# Designing an antibody against a winged helix-turn-helix protein

The target is a winged helix-turn-helix domain-containing protein from Candidatus Bathyarchaeota, possibly just one domain of it.

Target sequence: MSITYTLMHMSVEEYAKEKLWPILVETVHAIVMYPHHKAYTREVILNEKPDITPAELAMRLKITLGEALVIMHELTEEKRVES

Its site is mostly helical and mixes aromatic, aliphatic and charged side chains. The binder is an antibody Fv.

Starting design: VH: QVQLVQSGAEVKKPGSSVKVSCKTSGGDFDFFLINWVRQAPGQGPEWMGRVLLFYDLINYAQKFQGRITITADKSTSTAYMELSSLTSEDTAIYYCARLDLDGTVRGMEYWGQGTLVTVSS VL: QSVLTQPPSASGTPGQRVTISCSGSSSNIGKAGVNWYQHLPGTAPKLLMSSNDRRASGVPARFSGSKSGTSASLAISGLRSEDEADYYCASWDSSLDGWVFGGGTKLTVL

The two are predicted to dock like this:
């Protein structure tokens, strides 16, 4: 049984469960406004409210929770590497 | 190459106002975070405020609140800073400084040439 | 008085290493990154470093930065005569809700 045959028969639900985070990141990076929202979060929002949650960020920027999660995760990882 | 071109030097009397312009291009003006910073003789730089059009952001340093107005005009790619009720303590070089919202640099990446404002009677 | 504290001067000879310190507080350097600016008399300031240790575009690798607690440091190795300038640190201050700067360090290359 080849890996190719198995992938051809995976359902949408199986794809979503198996690769949720990498698929989300790829989707978010394709959003035109993503770089600007991320930079605005880093330069302005996190200085005003360092404890903002992803749900609050999504509401403030009027973006999806998925985009907010990716933005917050990436900024957290960037800060961890800095320190 | 990114350039910020400011209006020319001004000599003002106490009690008057000054409006300094900062013209810049090389991207989408809606996403330029434009700061204003001044430096008086013998002193360190002093942040005055900033504007960012897309997010409707205008912030003023507490020291200047009530005397400062920062505006921006996308059609001419120009930001303005107006300071009122001038005194001799406002004599300084006034800079605009720009950050592009592209995700990598923080603070004030590109600076204008400065505008000398001299306040004397 | 500037919010961030820098030594007013520093000096070194060509080829040597010089460090410039910047002292702040928990409301600025303790929470936020530190930027460094180089200012040559008669010119606009130039961003050297952002986020403590990230060199701006075109800045040579002999410039480096670090942060510990509420203090930061700019190091210049392989010192050159063109490095003679004023150097300013900056950070966002959460109490003042704005950028704060050091008073500057005049670097002399002997």
């Amino acid at each position: 049984m080849s890996i190719t045959y198995t992938l051809m028969h995976m359902s949408v639900e199986e794809y979503a469960k198996e690769k949720l985070w990498p698929i989300l990141v790829e989707t978010v990076h394709a959003i035109v406004m993503y770089p600007h929202h991320k930079a605005y979060t880093r330069e302005v929002i996190l200085n005003e409210k360092p404890d903002i949650t992803p749900a609050e960020l999504a509401m403030r920027l009027k973006i999806t929770l998925g985009e907010a999660l990716v933005i917050m995760h990436e900024l957290t990882e960037e800060k961890r590497v800095e320190s | 190459q990114v350039q910020l071109v400011q209006s020319g030097a001004e000599v003002k009397k106490p009690g008057s106002s000054v409006k300094v312009s900062c013209k810049t291009s090389g991207g989408d003006f809606d996403f330029f975070l434009i700061n204003w910073v001044r430096q008086a003789p013998g002193q360190g730089p002093e942040w005055m405020g900033r504007v960012l059009l897309f997010y409707d952001l205008i912030n003023y340093a507490q020291k200047f609140q009530g005397r400062i107005t920062i505006t921006a005009d996308k059609s001419t790619s120009t930001a303005y800073m107006e300071l009122s009720s001038l005194t001799s303590e406002d004599t300084a070089i006034y800079y605009c400084a720009r950050l592009d919202l592209d995700g990598t640099v923080r603070g004030m990446e590109y600076w204008g040439q400065g505008t000398l404002v001299t306040v004397s009677s | 008085q500037s919010v961030l504290t820098q030594p007013p001067s520093a000096s070194g000879t060509p080829g040597q290493r010089v460090t410039i310190s910047c002292s702040g507080s928990s409301s600025n350097i303790g929470k936020a990154g530190v930027n460094w600016y180089q200012h040559l008399p008669g010119t606009a300031p130039k961003l050297l470093m952002s986020s403590n240790d990230r060199r701006a575009s075109g800045v040579p690798a002999r410039f480096s930065g670090s942060k510990s607690g509420t203090s930061a440091s700019l190091a210049i190795s392989g010192l050159r005569s063109e490095d003679e300038a004023d150097y300013y640190c900056a950070s966002w201050d959460s109490s003042l809700d704005g950028w704060v700067f050091g008073g500057g360090t005049k670097l002399t290359v002997l």

Binder residues carry H: (heavy chain) or L: (light chain) and are numbered sequentially along each chain. Target residues have no prefix, so H36 is a target histidine. Every structure and binding change here comes from computer prediction, not from laboratory measurement. Each design is compared with the parent sequence, the best one so far.

## H:L99F, H:T104A and H:R106Y

In CDR-H3, H:L99 rests on E43, H:T104 grazes R42, and H:R106 touches R42 and forms a salt bridge with E43. What do two aromatic rings and an alanine do here?

Prediction: Binding is reduced. The pose shifts, with H:F99 reaching V44, H:Y106 hydrogen bonding to E48, and H:A104 making no lasting contact. Losing the E43 salt bridge and H:Y55's bonds to the target backbone may outweigh these gains.

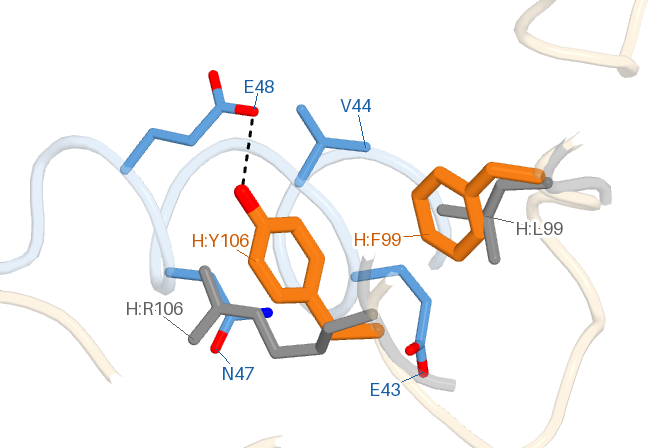
H:R106Y and H:L99F near E43, V44, N47 and E48, with old side chains gray, new ones orange and target residues blue. The close-ups each come from a single predicted structure, whose polar contacts are dashed; the text follows the consensus of the predictions, so the two can differ.

## H:L52N and H:R106H

H:L52, in CDR-H2, lies against Y40, while H:R106 pairs with E43. Can asparagine and histidine take over?

Prediction: The pair is strongly damaging. No reliable pose emerges, so any explanation is tentative: asparagine is a polar partner for an aromatic face, and histidine is short and mostly uncharged.

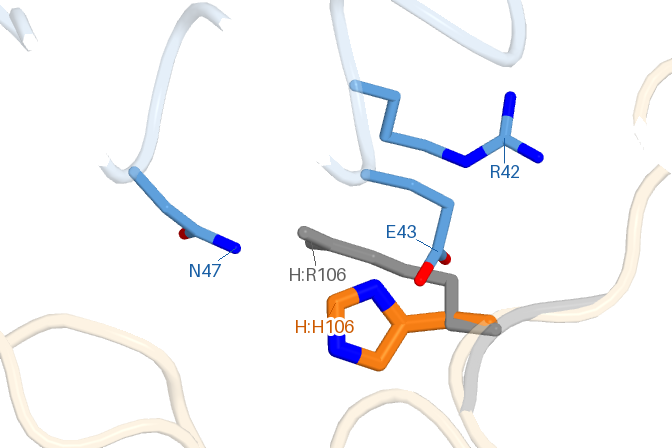
H:R106H overlaid on the parent pose, near R42, E43 and N47.

## H:F31A and H:L101Y

H:F31, in CDR-H1, covers M33 and H36, and H:L101 sits against A39 and Y40. What if one shrinks while the other grows?

Prediction: Binding falls sharply. The antibody cannot be placed with confidence. Tyrosine may crowd the helix, though the loss of H:F31's ring could also contribute.

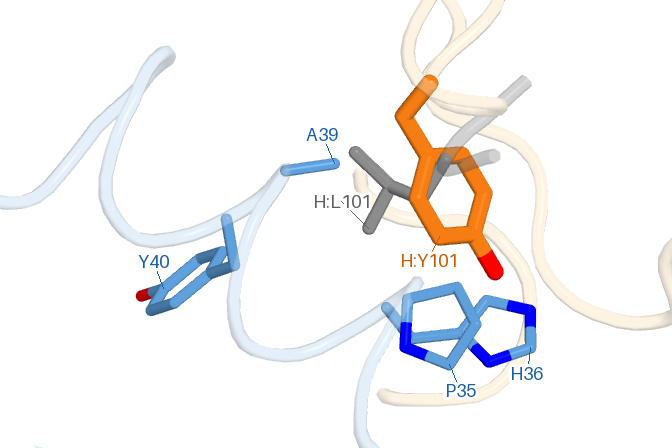
H:L101Y overlaid on the parent pose, near P35, H36, A39 and Y40.

## H:Y55M and H:G103S

H:Y55 hydrogen bonds to H36 and H37 and leans on H37, Y40 and L61. The backbone of H:G103 bonds to R42. How do methionine and serine compare?

Prediction: Both are tolerated, with binding essentially unchanged. H:M55 keeps only Y40, and H:S103 has no persistent partner. The tyrosine's hydrogen bonds therefore seem dispensable.

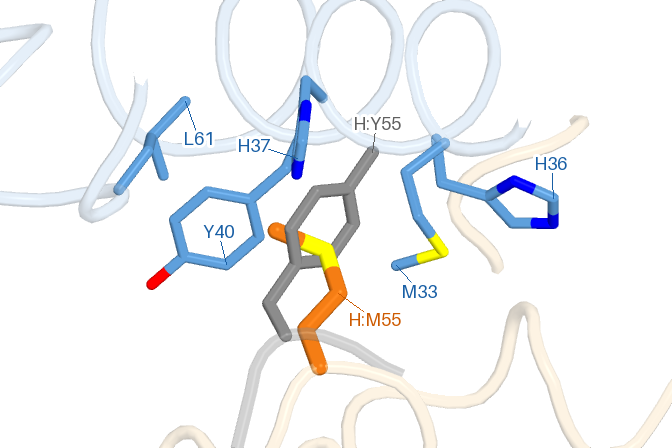
H:Y55M near H36, H37, Y40 and L61.

## H:G103Q and L:A32S

H:G103 meets R42 through its backbone, whereas L:A32, in CDR-L1, has no regular contact. What comes of adding two polar side chains?

Prediction: Binding is improved, and this becomes the parent sequence. H:Q103 retains the R42 bond, L:S32 brushes N47, and H:L101 gains a backbone-to-backbone hydrogen bond with H36. CDR-H3 may be better seated, but neither substitution can be credited alone.

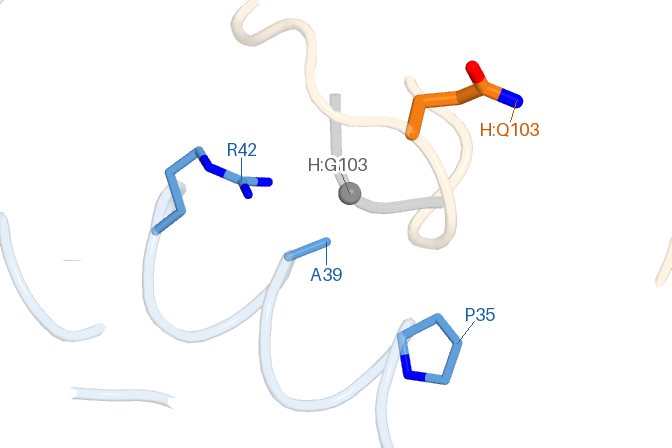
H:G103Q near P35, A39 and R42.

## H:V105P and L:W99Y

H:V105 makes no sustained contact, and L:W99, in CDR-L3, only skims E43. How much do such peripheral residues matter?

Prediction: This combination is severely damaging. Neither new residue holds the target. Although L:S32 gains a bond to N47, H:L101 and H:Q103 lose their backbone bonds to H36 and R42, suggesting an indirect disturbance of CDR-H3.

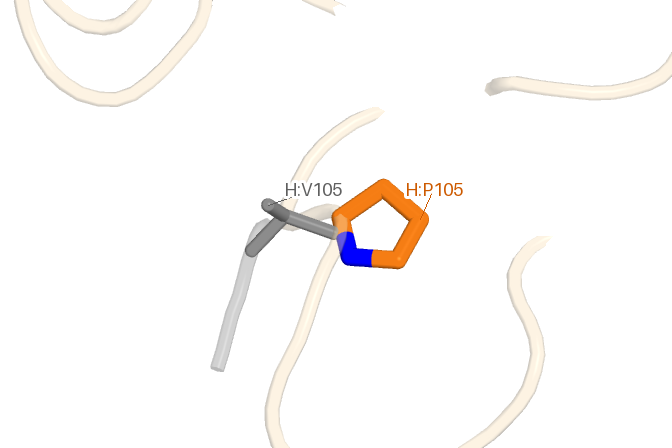
H:V105P, with no target residue near enough to draw.

## H:Y55R and H:R106L

H:Y55 contacts H37, Y40 and L61, and H:R106 lies along R42 and E43. What happens when the first position gains a charge and the second loses one?

Prediction: Binding is greatly reduced. The pose is too uncertain to read. Plausibly, arginine suits the largely nonpolar patch poorly, while leucine cannot pair with E43.

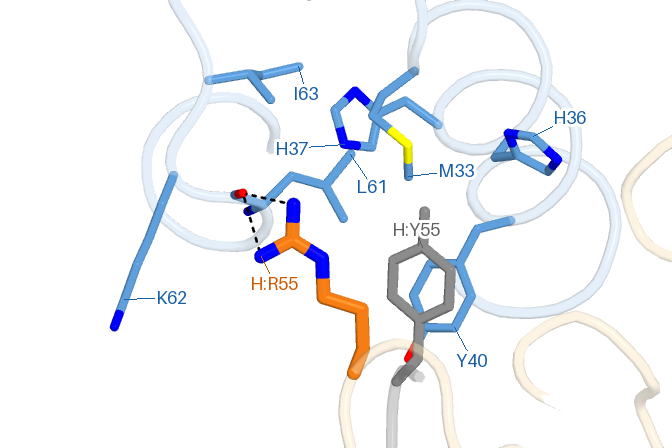
H:Y55R near H37, Y40, L61 and K62.

## H:Y55R, H:D102S and H:R106K

H:Y55 sits on the same patch, H:D102 lightly touches P35, H36 and A39, and H:R106 pairs with E43. Does keeping a positive charge at H:106 change the picture?

Prediction: The set is highly damaging. In a shifted pose, H:R55 reaches Y40 and L61, H:S102 grazes H36, and H:K106 pairs with E82 instead. CDR-H3 loses backbone bonds to H36 and R42, which may account for part of the cost.

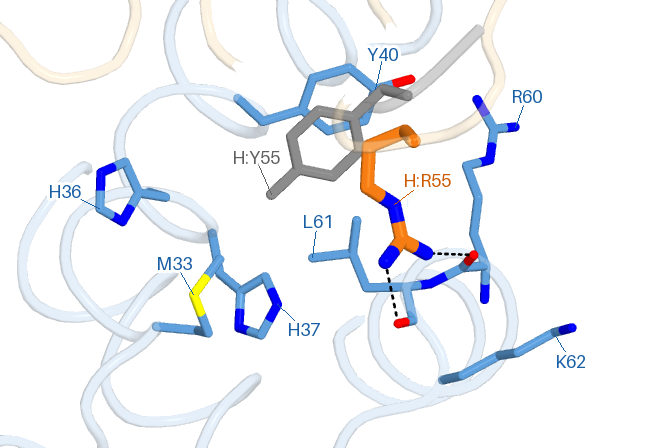
H:Y55R near Y40, R60, L61 and K62.

## H:Y55R and L:W92Y

H:Y55 bonds to H37 beside Y40 and L61, and L:W92 rests on N47. How does arginine fare with CDR-H3 left alone?

Prediction: Binding is reduced. The antibody shifts, H:R55 bonds to H37 and the backbone of L61 and K62, and L:Y92 moves onto E48. Packing on V44 and E43 is lost elsewhere. Arginine, shared by three losing designs, looks a poor fit, although it is never tested alone.

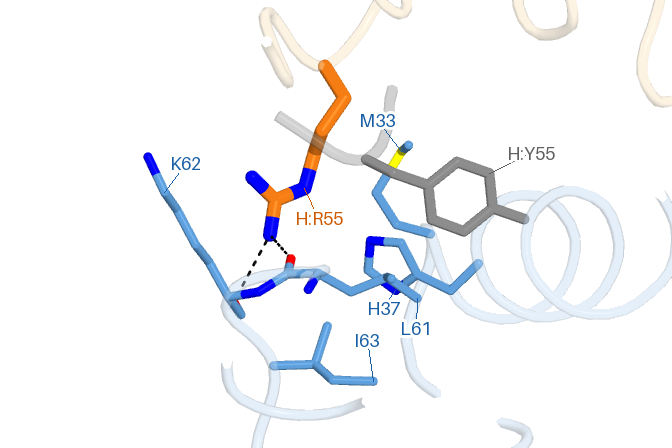
H:Y55R near M33, H37, L61 and K62.

## H:Y55P, H:Q103S and H:T104K

H:Y55 spans H37, Y40 and L61, while H:Q103 bonds to R42 and H:T104 just reaches it. What follows from proline, serine and lysine?

Prediction: A steep drop in binding results. No trustworthy pose is found. Proline may distort CDR-H2, and lysine brings a like charge toward R42.

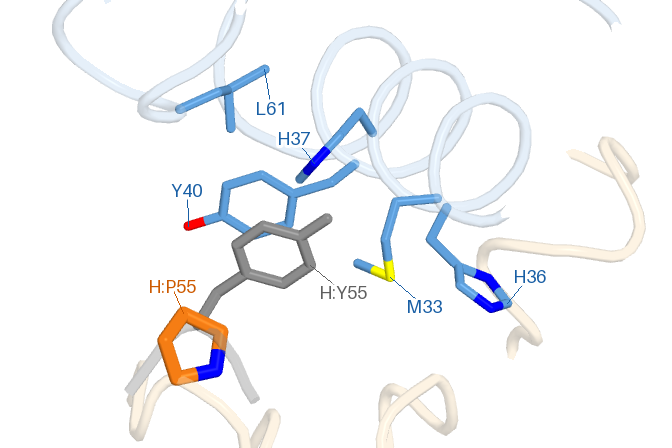
H:Y55P overlaid on the parent pose, near H37, Y40 and L61.

## H:Y55L, H:R106K and H:G107S

H:Y55 both packs and hydrogen bonds on its patch. H:R106 and the backbone of H:G107 share E43. How do leucine, lysine and serine perform?

Prediction: The trio is advantageous and becomes the parent sequence. The pose shifts: H:L55 lies on Y40 and L61, H:S107 hydrogen bonds to E43, and H:K106 scarcely touches it. H:R50 gains a salt bridge with E48. Nonpolar packing seems sufficient at H:55, and serine may offset the lost E43 salt bridge, but the credit is shared.

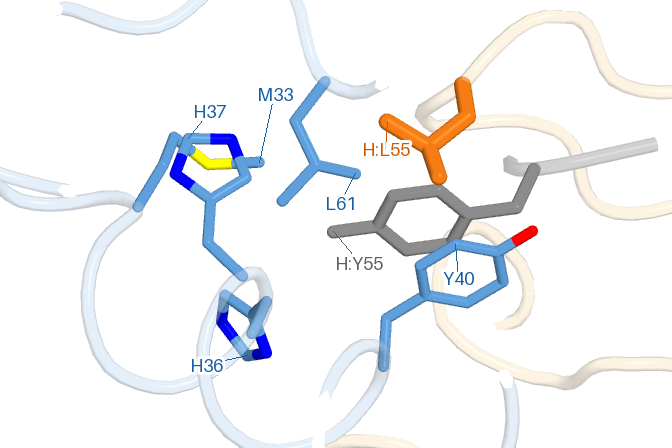
H:Y55L near H37, Y40 and L61.

## H:L55P and L:W99K

H:L55 packs against Y40 and L61. L:W99 now contacts N47 and E48, hydrogen bonding to the latter. Can proline and lysine fill these roles?

Prediction: Binding is much reduced. No dependable pose forms. Lysine could complement E48 but lacks tryptophan's broad surface, and proline again may bend CDR-H2.

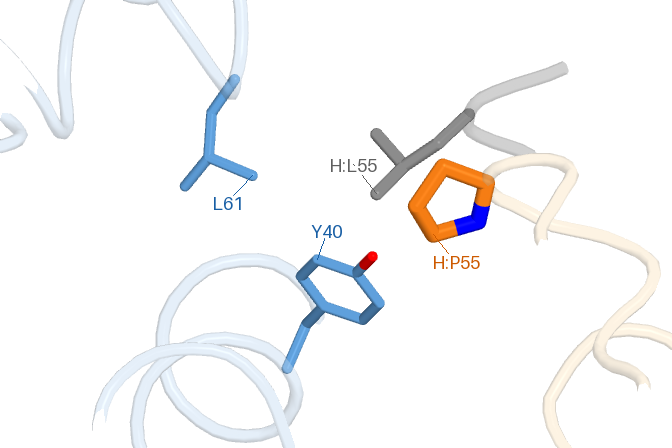
H:L55P near Y40 and L61.

## H:D102Y and L:D53L

H:D102 only brushes H36, and L:D53, in CDR-L2, has no stable contact. What is the effect of replacing both acids?

Prediction: The exchange is very damaging. H:Y102 makes a backbone bond to R42, and L:L53 stays unengaged. CDR-L1 loses contacts with E48 and rearranges around N47, but these changes do not clearly explain so large a loss.

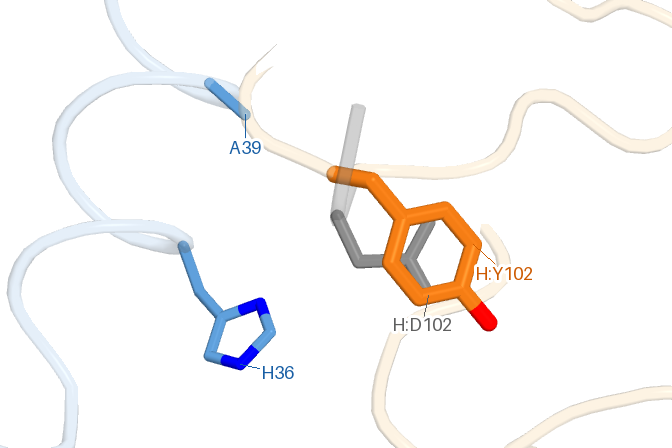
H:D102Y near H36 and A39.

## H:F31D and H:S107N

H:F31 covers M33 and H36, and H:S107 bonds to E43. What do aspartate and asparagine offer?

Prediction: Binding is about the same, and the parent sequence stays. H:D31 hydrogen bonds to H36, and H:N107 holds E43 through its backbone. A polar contact may compensate for the missing ring.

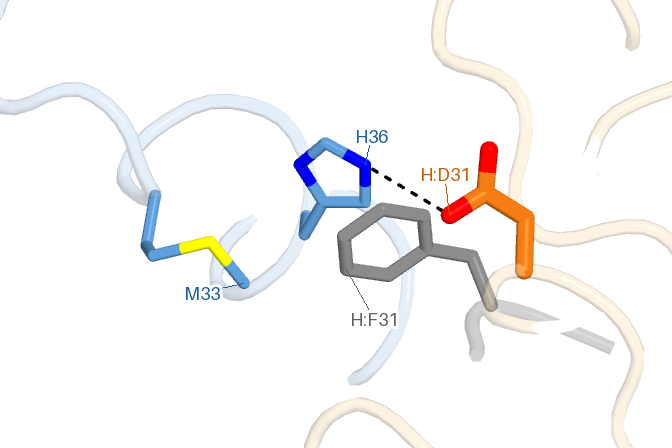
H:F31D near M33 and H36.

## H:L55P and H:L101Q

Both leucines touch Y40. H:L55 also reaches L61, while H:L101 meets H36, A39 and E43. How does the interface respond to proline and glutamine?

Prediction: Together they are strongly damaging. The modelled placement is unreliable. Removing two leucines from around Y40 probably weakens the nonpolar center of the interface.

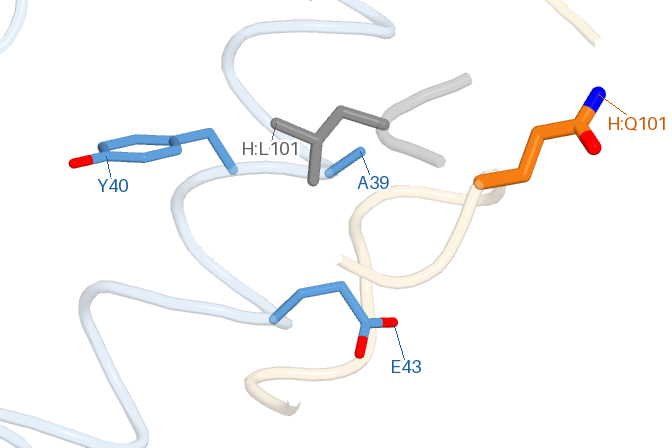
H:L101Q overlaid on the parent pose, near A39, Y40 and E43.

## H:T104S and H:V105P

The backbone of H:T104 bonds to R42, and H:V105 skirts R42, E43 and E82. What do serine and proline do to this loop?

Prediction: Binding is improved, giving a new parent sequence. Both residues touch the target only lightly, but H:Q103 now packs on P35. Proline may steady a useful loop shape. Its earlier loss alongside L:W99Y could reflect that partner or the different parent.

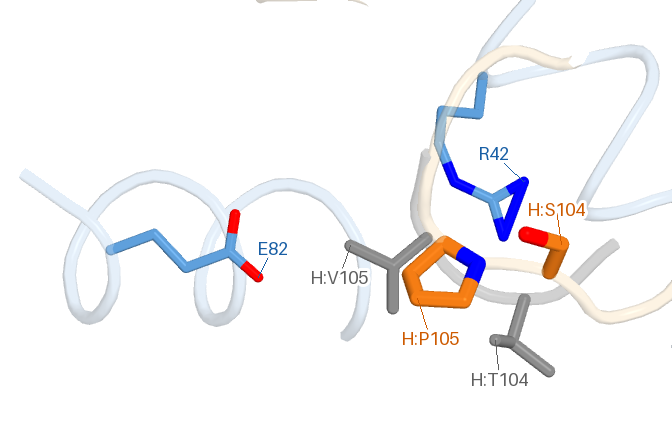
H:V105P and H:T104S near R42 and E82.

## H:L57F and L:K31E

H:L57 lies on Y40, and L:K31 sits at the fringe of E48 and P50. What comes of a larger side chain and a reversed charge?

Prediction: The pair is damaging. Both keep similar contacts, yet H:L55 loses L61 and L:S32 stops packing on E48. The ring may displace its neighbor, or the glutamate may repel E48.

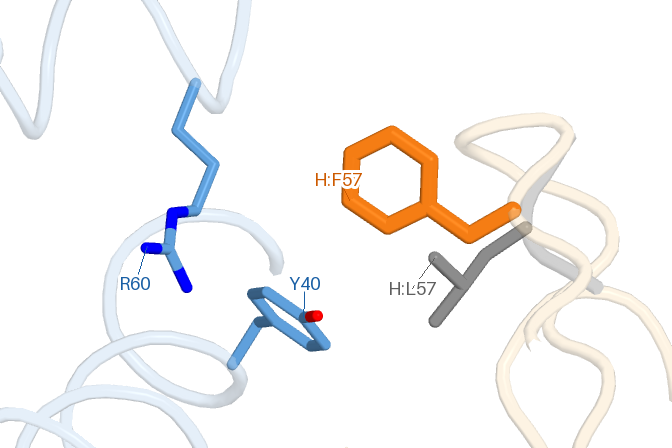
H:L57F near Y40 and R60.

## H:S104T and H:S107G

H:S104 grazes R42, and H:S107 hydrogen bonds to E43. What if both return to their starting residues?

Prediction: Binding is markedly reduced. H:T104 has no lasting contact, and H:G107 holds E43 through its backbone. The missing hydroxyl or a more flexible loop may matter, though the contacts hardly explain the size of the drop.

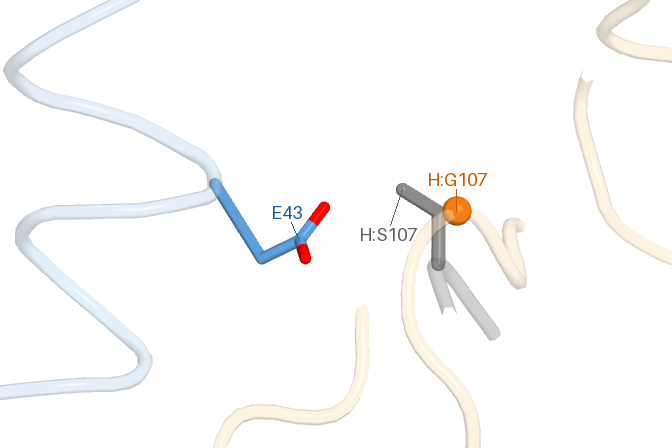
H:S107G near E43.

## What this target wants from a binder

The best design is the one formed by H:T104S and H:V105P, which also carries H:Y55L, H:G103Q, H:R106K, H:G107S and L:A32S. Its predicted binding is far better than the start's, with a confidently modelled interface.

Final design: VH: QVQLVQSGAEVKKPGSSVKVSCKTSGGDFDFFLINWVRQAPGQGPEWMGRVLLFLDLINYAQKFQGRITITADKSTSTAYMELSSLTSEDTAIYYCARLDLDQSPKSMEYWGQGTLVTVSS VL: QSVLTQPPSASGTPGQRVTISCSGSSSNIGKSGVNWYQHLPGTAPKLLMSSNDRRASGVPARFSGSKSGTSASLAISGLRSEDEADYYCASWDSSLDGWVFGGGTKLTVL

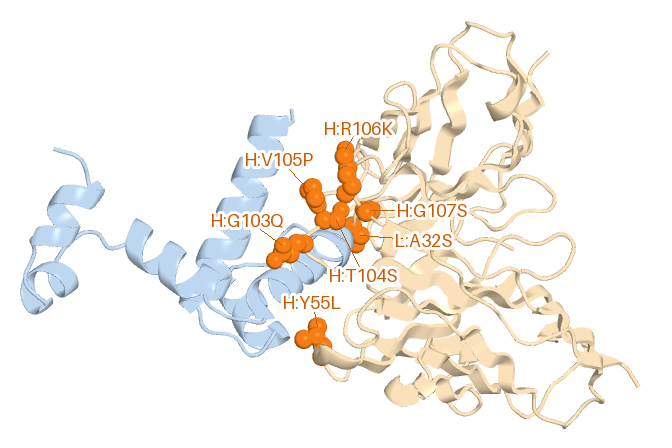
The final complex, with the target pale blue, the binder pale orange and side chains that differ from the start as orange spheres.

The predictions favor a nonpolar cluster around Y40, built from leucines at H:52, H:55, H:57 and H:101. Beside it, H:F54 and H:F31 cover M33 and H36, although a design with aspartate at H:31 is tolerated.

The polar part of the site is best met by hydrogen bonds and complementary charges. H:S107 and L:R54 engage E43, H:R50 and L:W99 hold E48, and L:D53 pairs with K79. L:G33, L:N35 and L:S51 bond to N47. In CDR-H3, the favored combination is H:Q103 against P35, followed by serine and proline.

The predictions disfavor designs with arginine or proline at H:55, or with replacements for H:L52, H:L101, H:D102 or L:W99. Because substitutions always come in groups, these are warnings about combinations, and even residues with little direct contact deserve care.